User: The target is a response regulator receiver domain protein from Leptospira, with this sequence: MISSEAKILIVEDESIVAKDILSKLSDLGYDFVSIASTGNEALRKVYLDKPDLLLMDIMLSRGNYDGIETVQEILDKMDLPVIYLTAYADESTLLRSKPTRPYGYLLKPFQTKELQIAIEIALNKYGLDKKRKRERRNMSAILHGVKDLIKPSSEEAGI

The starting binder is this nanobody: QVQLQESGGGLVQAGGSLRLSCAASRSDVGFVTVNWYRQPPGMQRELVATIKLSDSTNYADSVKGRFTISRDRARNTVYLQMNSLKPEDTGVYYCNAFLWDEIEYRARKYWGQGTQVTVSS

Modelled complex:
């Protein structure tokens, strides 16, 4: 089994729940975990700690932002995989969260194994998405290079 | 800034006992998960024992029944009691701990500097 070096940020306003998630991540071998209890703290910690994955309570009730608004503000500044944590899968809340393109959802309460699987899927999918983005950039660069080679040299001779 | 410090190593005859301690340099950090590793001479570091926040423990087969990892929450210290020591137990023993920082609201894994254990025949 490979110990994960991914930095994880938990955003959860209930300290008992946040501590339980921390304990589960410790059991799974994560080396760096931060906790924020508000959207404003999450924004600050994303900047300072530069996490690799965000575990976001979708229903944050304190501060200026709910969980979805917080994710939107974070994603405006950086590319980061997000797993939402929710007490129930209310359809209107899920629809509102979709534009943030999360990498998963976990229904609270969840077991350590469920957390492990969700994180592994999210990080693997995120890695694949980054690889695909690089391949598209590389192909675009090749195509522009080909266009330059085909261009007539008459522009250099013209006046 | 946090440092882990191991203590209690030394030279002991086979069949003897030692107790290693692992303490953090700050009192406002707490142990979550703690591992003891050892590195025998010329070999790779290997996991010896684990204690989780729940006080659940796990041991390498080579030390089961002889070593006991424990936590003293009042002293904020983790111990490795090593009994019935063998020459094969010789090596540098490292504390590796996931520490919760109450000021930064952050947990990180730290390594100690290591303490030498030498078991003579």
């Amino acid at each position: 089994m490979i110990s994960s070096e991914a930095k994880i940020l938990i955003v959860e306003d209930e300290s008992i729940v946040a501590k339980d998630i921390l304990s589960k991540l410790s059991d799974l071998g994560y080396d760096f975990v931060s906790i924020a209890s508000t959207g404003n703290e999450a924004l600050r910690k994303v900047y300072l700690d530069k996490p690799d994955l965000l575990l976001m309570d979708i229903m944050l009730s304190r501060g200026n932002y709910d969980g979805i608004e917080t994710v939107q503000e974070i994603l405006d500044k950086m590319d980061l995989p997000v797993i939402y944590l929710t007490a129930y899968a209310d359809e209107s809340t899920l629809l509102r969260s979709k534009p943030t393109r999360p990498y998963g959802y976990l229904l609270k309460p969840f077991q350590t194994k469920e957390l492990q699987i969700a994180i592994e899927i999210a990080l693997n999918k995120y890695g694949l998405d980054k690889k695909r983005k690089r391949e598209r950039r590389n192909m675009s660069a090749i195509l522009h290079g080909v266009k330059d080679l085909i261009k007539p040299s008459s522009e250099e001779a013209g006046i | 800034q946090v440092q882990l410090q191991e203590s209690g190593g030394g030279l002991v005859q086979a069949g003897g006992s030692l107790r290693l301690s692992c303490a953090a340099s700050r009192s406002d950090v707490g142990f979550v998960t703690v591992n003891w590793y050892r590195q025998p001479p010329g070999m790779q570091r290997e996991l010896v024992a684990t204690i989780k926040l729940s006080d659940s423990t796990n041991y390498a087969d080579s030390v089961k029944g002889r070593f006991t990892i424990s936590r003293d929450r009042a002293r904020n210290t983790v111990y490795l009691q090593m009994n019935s020591l063998k020459p094969e137990d010789t090596g540098v023993y490292y504390c590796n701990a996931f520490l919760w920082d109450e000021i930064e609201y952050r947990a990180r894994k730290y390594w100690g500097q290591g303490t030498q254990v030498t078991v003579s025949s």

Where does it sit?

Expert: On a site formed by helices and a neighbouring strand. Numbering sequentially along each chain, the nanobody's CDR3 pairs backbone to backbone with target Asp31, Val33 and Ile35, while CDR1 and CDR2 meet the helix carrying target Leu22, Ser26 and Asp27. All structures and binding outcomes here are computational estimates, and none has been measured. Each trial is compared with the reference, the best design so far.

User: What happens with K52L and L53I in CDR2?

Expert: The modelled interface deteriorates sharply, with no reliable placement of the nanobody. In the reference, binder Lys52 rests against target Asp27 and binder Leu53 grazes target Ser23. Leucine removes a positive charge beside an acid, which may contribute.

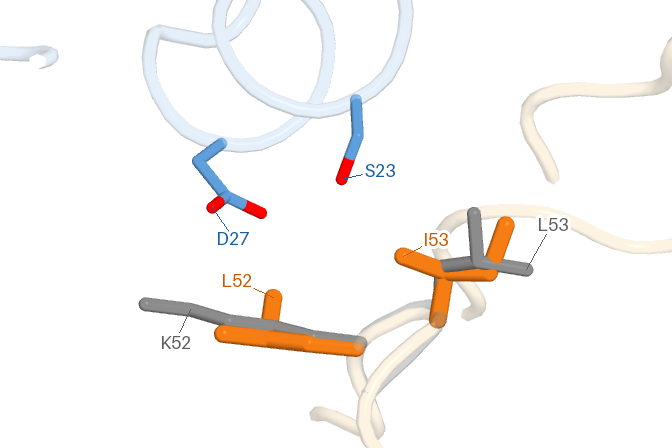
K52L and L53I are overlaid on the reference pose near target Ser23 and Asp27, with old side chains gray, new ones orange and target residues blue. Each close-up shows one of several predicted models, with close polar atoms joined by dashes; only those that persist from model to model count as bonds in the text.

User: And L53A with E104Y?

Expert: The modelled interaction gets weaker, and the pose becomes uncertain. Binder Glu104 in CDR3 hydrogen-bonds to target Lys45 through its backbone, which tyrosine could also do, and binder Leu53 makes little contact. The old contacts don't explain this loss.

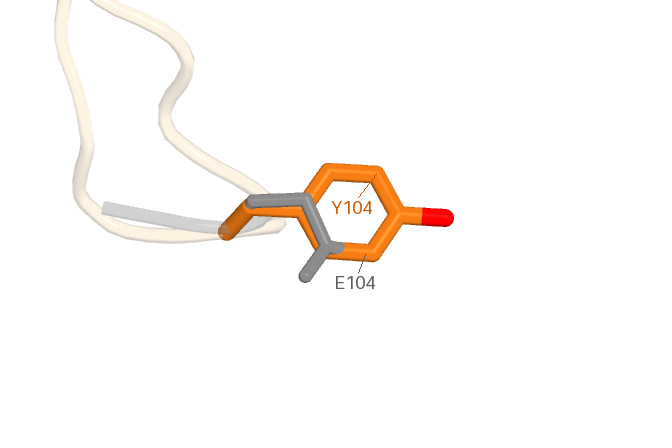
E104Y is shown with no target residue near enough to draw.

User: How about V32L and F98Y?

Expert: The pair is predicted to be highly damaging, leaving no dependable pose. Binder Val32 in CDR1 only brushes target Ser26, but Phe98 in CDR3 nestles among target Leu22, Ser26, Tyr30, Asp31 and Val33. That snug, partly nonpolar spot may lack room for a hydroxyl.

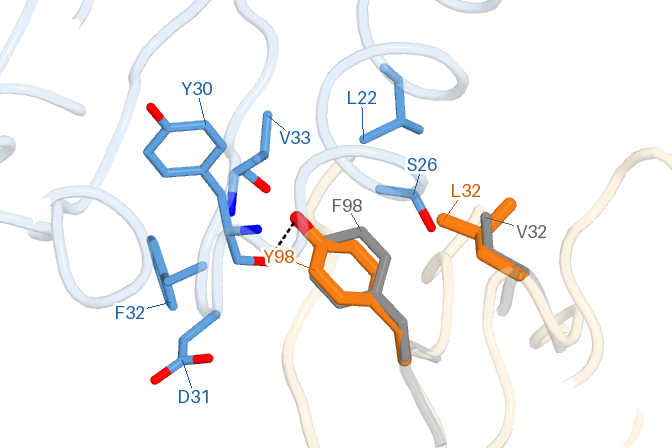
V32L and F98Y appear with target Leu22, Ser26 and Tyr30 through Val33.

User: What do T33E and L53F do?

Expert: They make the modelled interaction much weaker, and no clear pose emerges. Binder Thr33 in CDR1 hydrogen-bonds to target Ser26. Glutamate is longer and brings negative charge toward target Asp27, while phenylalanine adds bulk near target Ser23; either could interfere.

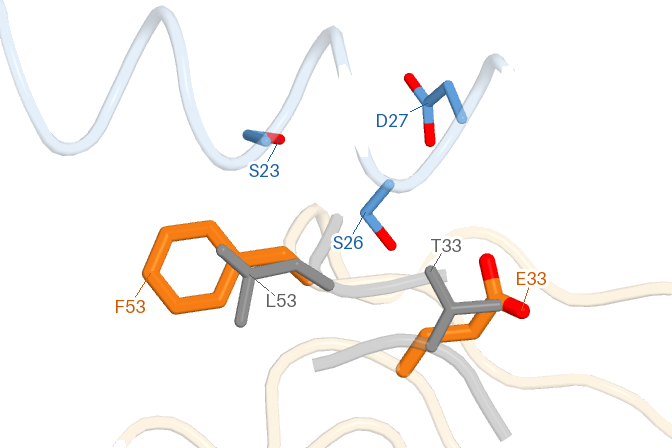
T33E and L53F are drawn beside target Ser23, Ser26 and Asp27.

User: What about W100I and R106N in CDR3?

Expert: These are predicted to be tolerated, with essentially no change, so the reference stays. Binder Ile100 keeps tryptophan's contact with target Leu22 but loses Ile35. Binder Asn106 trades arginine's packing on target Phe32 and salt bridge with Asp49 for hydrogen bonds to target Ser34 and Lys45.

Elsewhere, binder Lys52 and Glu102 gain salt bridges with target Asp27 and Lys19 respectively, while binder Tyr105 and Lys109 lose backbone hydrogen bonds. Gains and losses seem to cancel.

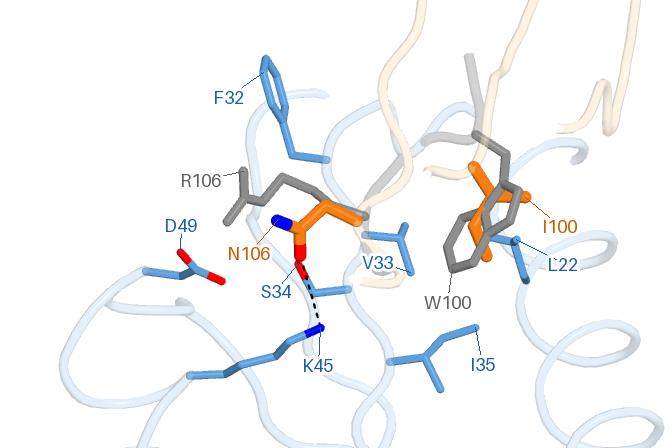
W100I and R106N are shown with target Leu22, Phe32 through Ile35, Lys45 and Asp49.

User: How do R108H and K109D fare?

Expert: The modelled interface deteriorates greatly, with no credible pose. Binder Arg108 lies against target Phe32, and binder Lys109 forms both a backbone hydrogen bond and a salt bridge with target Asp31. Aspartate would face a like charge, a plausible source of trouble.

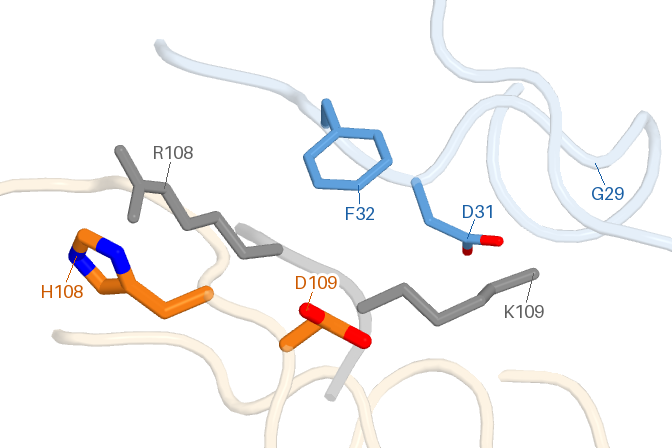
R108H and K109D appear near target Gly29, Asp31 and Phe32.

User: And F98R with R108I?

Expert: Together they are predicted to be severely damaging, and the nanobody finds no settled position. Arginine puts a charge where the binder's ring meets target Leu22 and Val33. The shorter isoleucine may also cover target Phe32 less well.

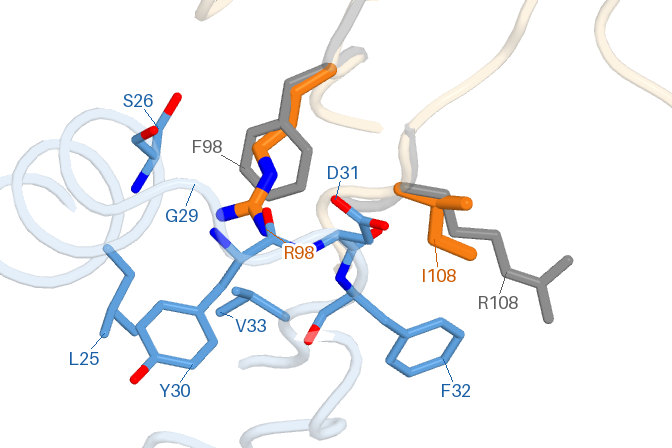
F98R and R108I are overlaid on the reference pose near target Leu25, Ser26 and Gly29 through Val33.

User: What about F98Y with R108E?

Expert: The modelled interaction gets far weaker, without a trustworthy pose. Besides the added hydroxyl, this reverses the binder's charge over target Phe32, next to acidic Asp31. Either edit could be responsible.

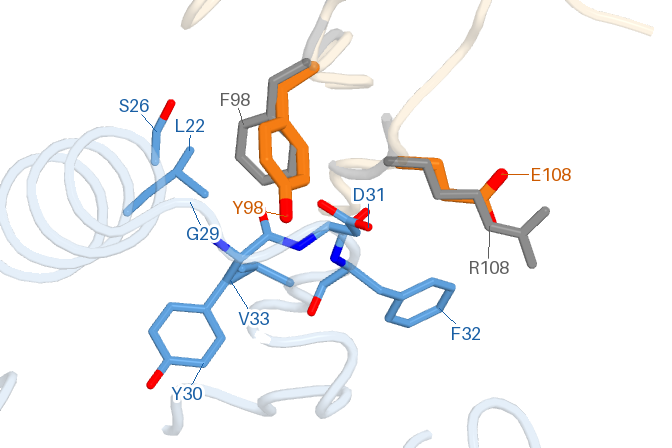
F98Y and R108E are superimposed on the reference pose by target Leu22, Ser26 and Gly29 through Val33.

User: What comes of V32S and Y105E?

Expert: A large deterioration of the modelled interface, with the pose unresolved. Binder Tyr105 bonds to target Ile35 and Lys45 through its backbone, so those contacts offer no direct explanation. Glutamate might be repelled by nearby target Glu41, and serine removes nonpolar surface from CDR1.

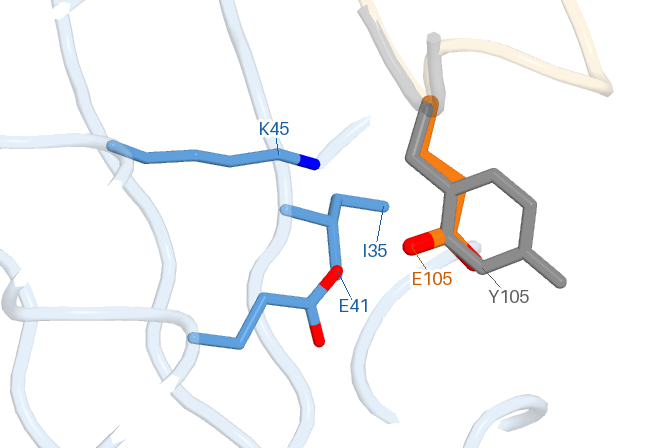
Y105E is drawn with target Ile35, Glu41 and Lys45.

User: And L53R with F98S?

Expert: That combination is predicted to be very damaging and yields no reliable pose. Serine would leave much of the space filled by binder Phe98 empty, while arginine adds a long, charged side chain near target Ser23.

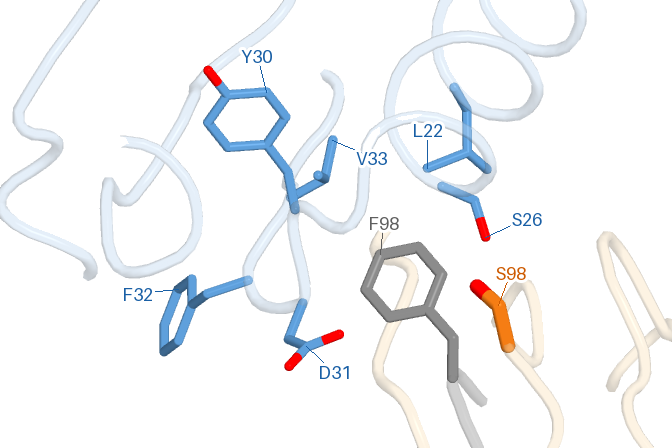
F98S is shown among target Leu22, Ser26 and Tyr30 through Val33.

User: How does L53F do alongside F98Y?

Expert: The modelled interaction becomes much weaker, with no convincing placement. Both edits enlarge binder side chains facing the helix that carries target Ser23 and Ser26, so crowding is possible.

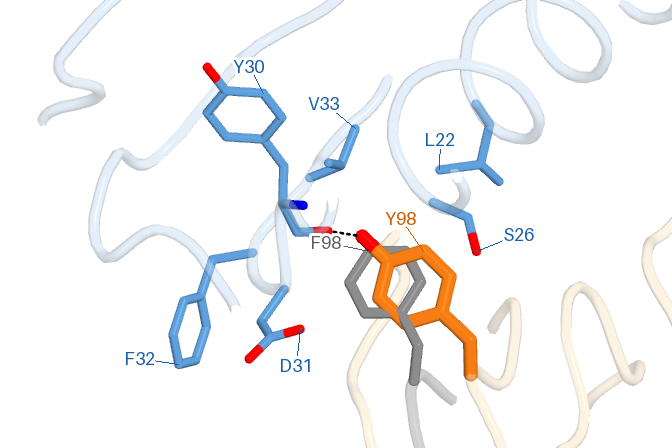
F98Y appears beside target Leu22, Ser26 and Tyr30 through Val33.

User: What about F98T and Y105F?

Expert: The modelled interface deteriorates heavily, and the pose is undetermined. Phenylalanine could keep the backbone bonds of binder Tyr105, whereas threonine cannot match the reach of binder Phe98. The lost ring is the likelier cause, though it isn't isolated.

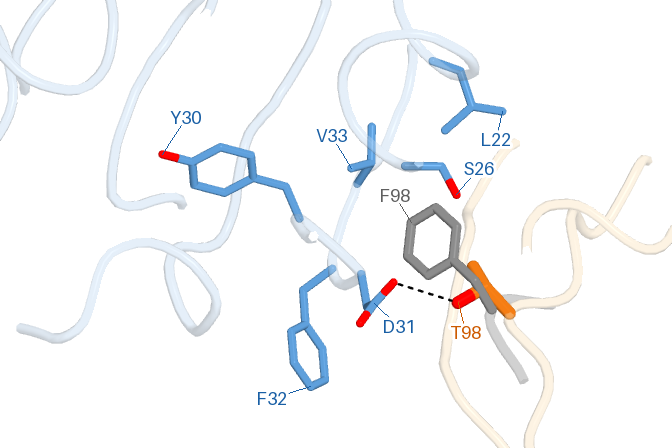
F98T is drawn with target Leu22, Ser26 and Tyr30 through Val33.

User: And F98Y with Y105F?

Expert: Although chemically modest, the pair is predicted to be highly damaging, with no dependable pose. F98Y has now accompanied large losses with several different partners, suggesting that the spot between target Leu22 and Val33 suits an unmodified phenyl ring.

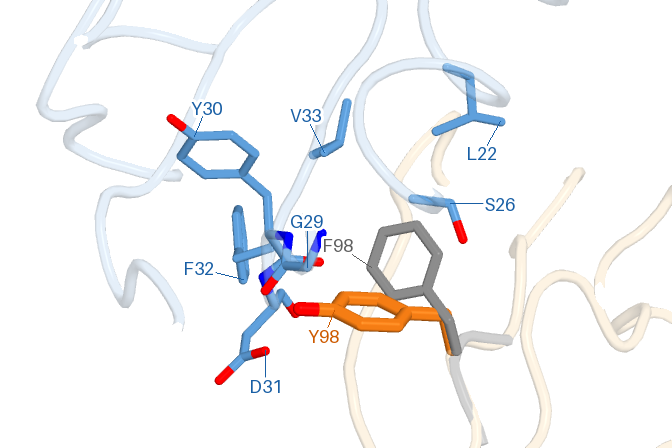
F98Y is overlaid on the reference pose near target Leu22, Ser26 and Gly29 through Val33.

User: What happens with W100L and Y105Q?

Expert: The modelled interface improves greatly, and both edits carry forward into the new reference. Binder Leu100 keeps contact with target Leu22 and gives up Ile35. Binder Gln105 now packs against that isoleucine while preserving the backbone bonds to target Ile35 and Lys45.

Binder Val32 also settles against target Leu22 and Ser23, and binder Lys52 forms a salt bridge with target Asp27, although binder Phe98 and Arg106 lose some packing. Slimmer side chains may let the loops seat better. Yet W100I with R106N brought similar CDR1 and CDR2 contacts without a net gain, so size alone is an incomplete explanation.

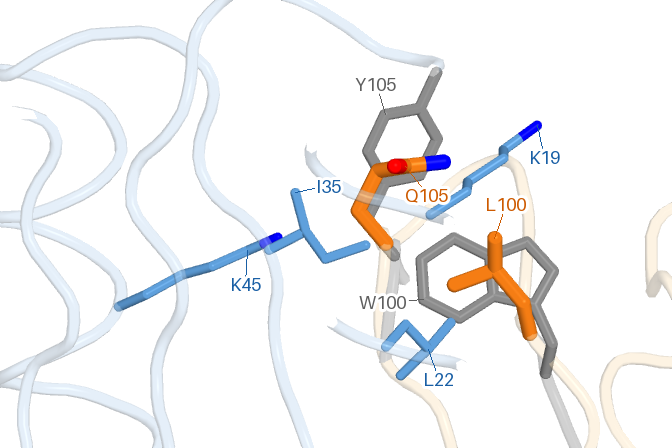
W100L and Y105Q are shown with target Lys19, Leu22, Ile35 and Lys45.

User: From there, what do F98W and R108M do?

Expert: The modelled interaction gets far weaker. Binder Trp98 keeps target Ser26 but leaves Leu22, Asp31 and Val33 for Gly29 and Tyr30, hydrogen-bonding to the latter's backbone. Binder Met108 still touches target Phe32, as arginine does. The larger ring seems to fit poorly, though the lost charge may also matter.

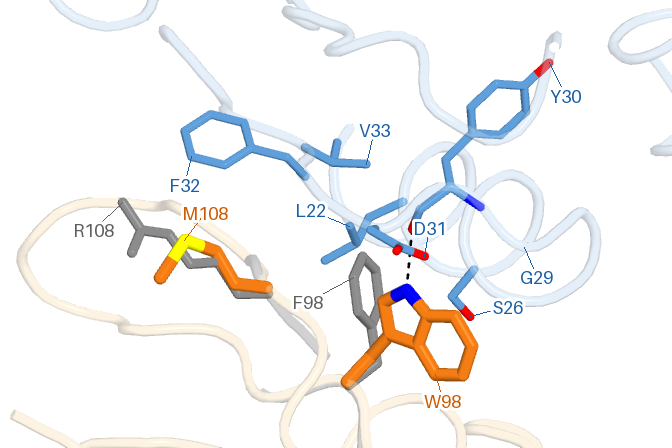
F98W and R108M appear with target Leu22, Ser26 and Gly29 through Val33.

User: How about Q105Y and K109S?

Expert: They are predicted to be damaging. Binder Tyr105 retains the backbone bond and packing with target Ile35 but loses the bond to Lys45. Binder Ser109 keeps its backbone bond and packing with target Asp31 but cannot form the salt bridge. Either loss could account for the decline.

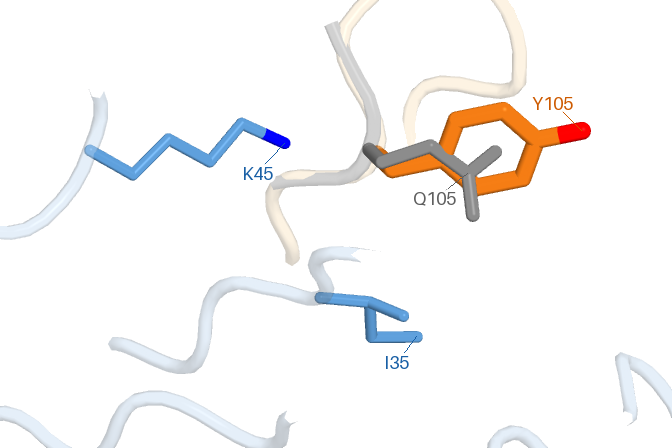
Q105Y is drawn beside target Ile35 and Lys45.

User: What about N58E and A107T?

Expert: The pair is predicted to be strongly advantageous and becomes the reference. In CDR3, binder Thr107 gives up alanine's contact with target Leu22 but keeps the backbone pairing with Val33. Its hydroxyl adds hydrogen bonds to the backbone of target Asp31 and Val33, plausibly securing the strand edge. In CDR2, binder Glu58 rests on target Met1, where asparagine has no steady contact.

The pose also shifts. Binder Thr33 reaches target Asp31, and framework Leu47 meets target Met1, while binder Phe98 leaves target Leu22 and binder Lys52 loses its salt bridge. Neither edit can take the credit alone.

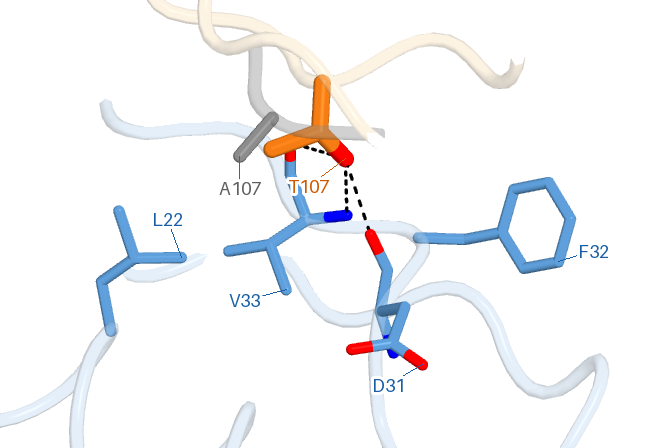
A107T is shown with target Leu22, Asp31, Phe32 and Val33.

User: And V32W with T107M?

Expert: The modelled interface deteriorates sharply, and no reliable pose remains. Methionine cannot supply the hydroxyl bonds of binder Thr107, and tryptophan may be too bulky where binder Val32 meets target Leu22.

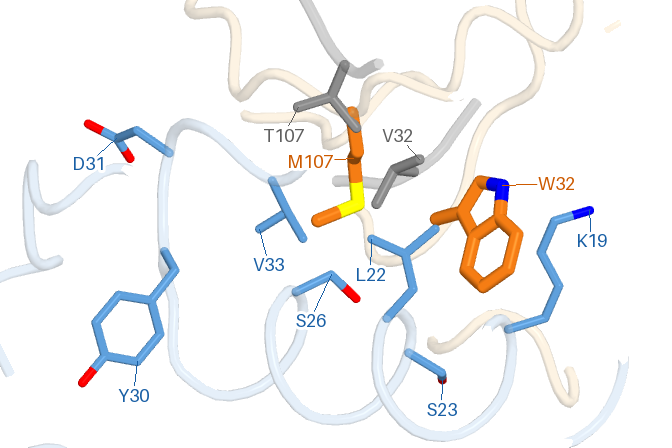
V32W and T107M appear near target Lys19, Leu22, Ser23, Ser26, Tyr30, Asp31 and Val33.

User: Which design is best overall?

Expert: The one carrying N58E, W100L, Y105Q and A107T, whose modelled interface is confidently placed and greatly improved over the start: QVQLQESGGGLVQAGGSLRLSCAASRSDVGFVTVNWYRQPPGMQRELVATIKLSDSTEYADSVKGRFTISRDRARNTVYLQMNSLKPEDTGVYYCNAFLLDEIEQRTRKYWGQGTQVTVSS

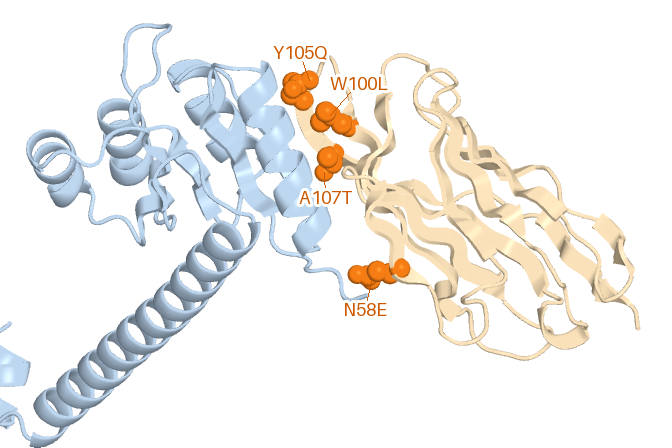
The final complex shows the target in pale blue, the binder in pale orange and side chains changed from the start as orange spheres.

User: So what does this target want from a binder?

Expert: The predictions favor a CDR3 that pairs with the strand at target Val33 and Ile35. On the binder, that means a small hydroxyl-bearing threonine at 107, glutamine against target Ile35 at 105, and leucine at 100, which ends up against target Lys19. They also favor phenylalanine at 98, finally resting on target Asp31 and Phe32; every variant replacing it fares much worse in the models.

Around this core, compact binder Val32 covers target Leu22, and binder Thr33, Lys52 and Ser54 supply hydrogen bonds around target Ser26 and Asp27. Binder Leu47 and Glu58 meet target Met1. Binder Glu102 and Arg106 complement the charges of target Lys19 and Asp49, though that arginine appears replaceable.

The predictions argue against extra bulk at binder positions 32, 98 and 107, and against acids at 33, 108 and 109, near the target's aspartates. Because the edits come in pairs, these preferences for single positions remain inferences.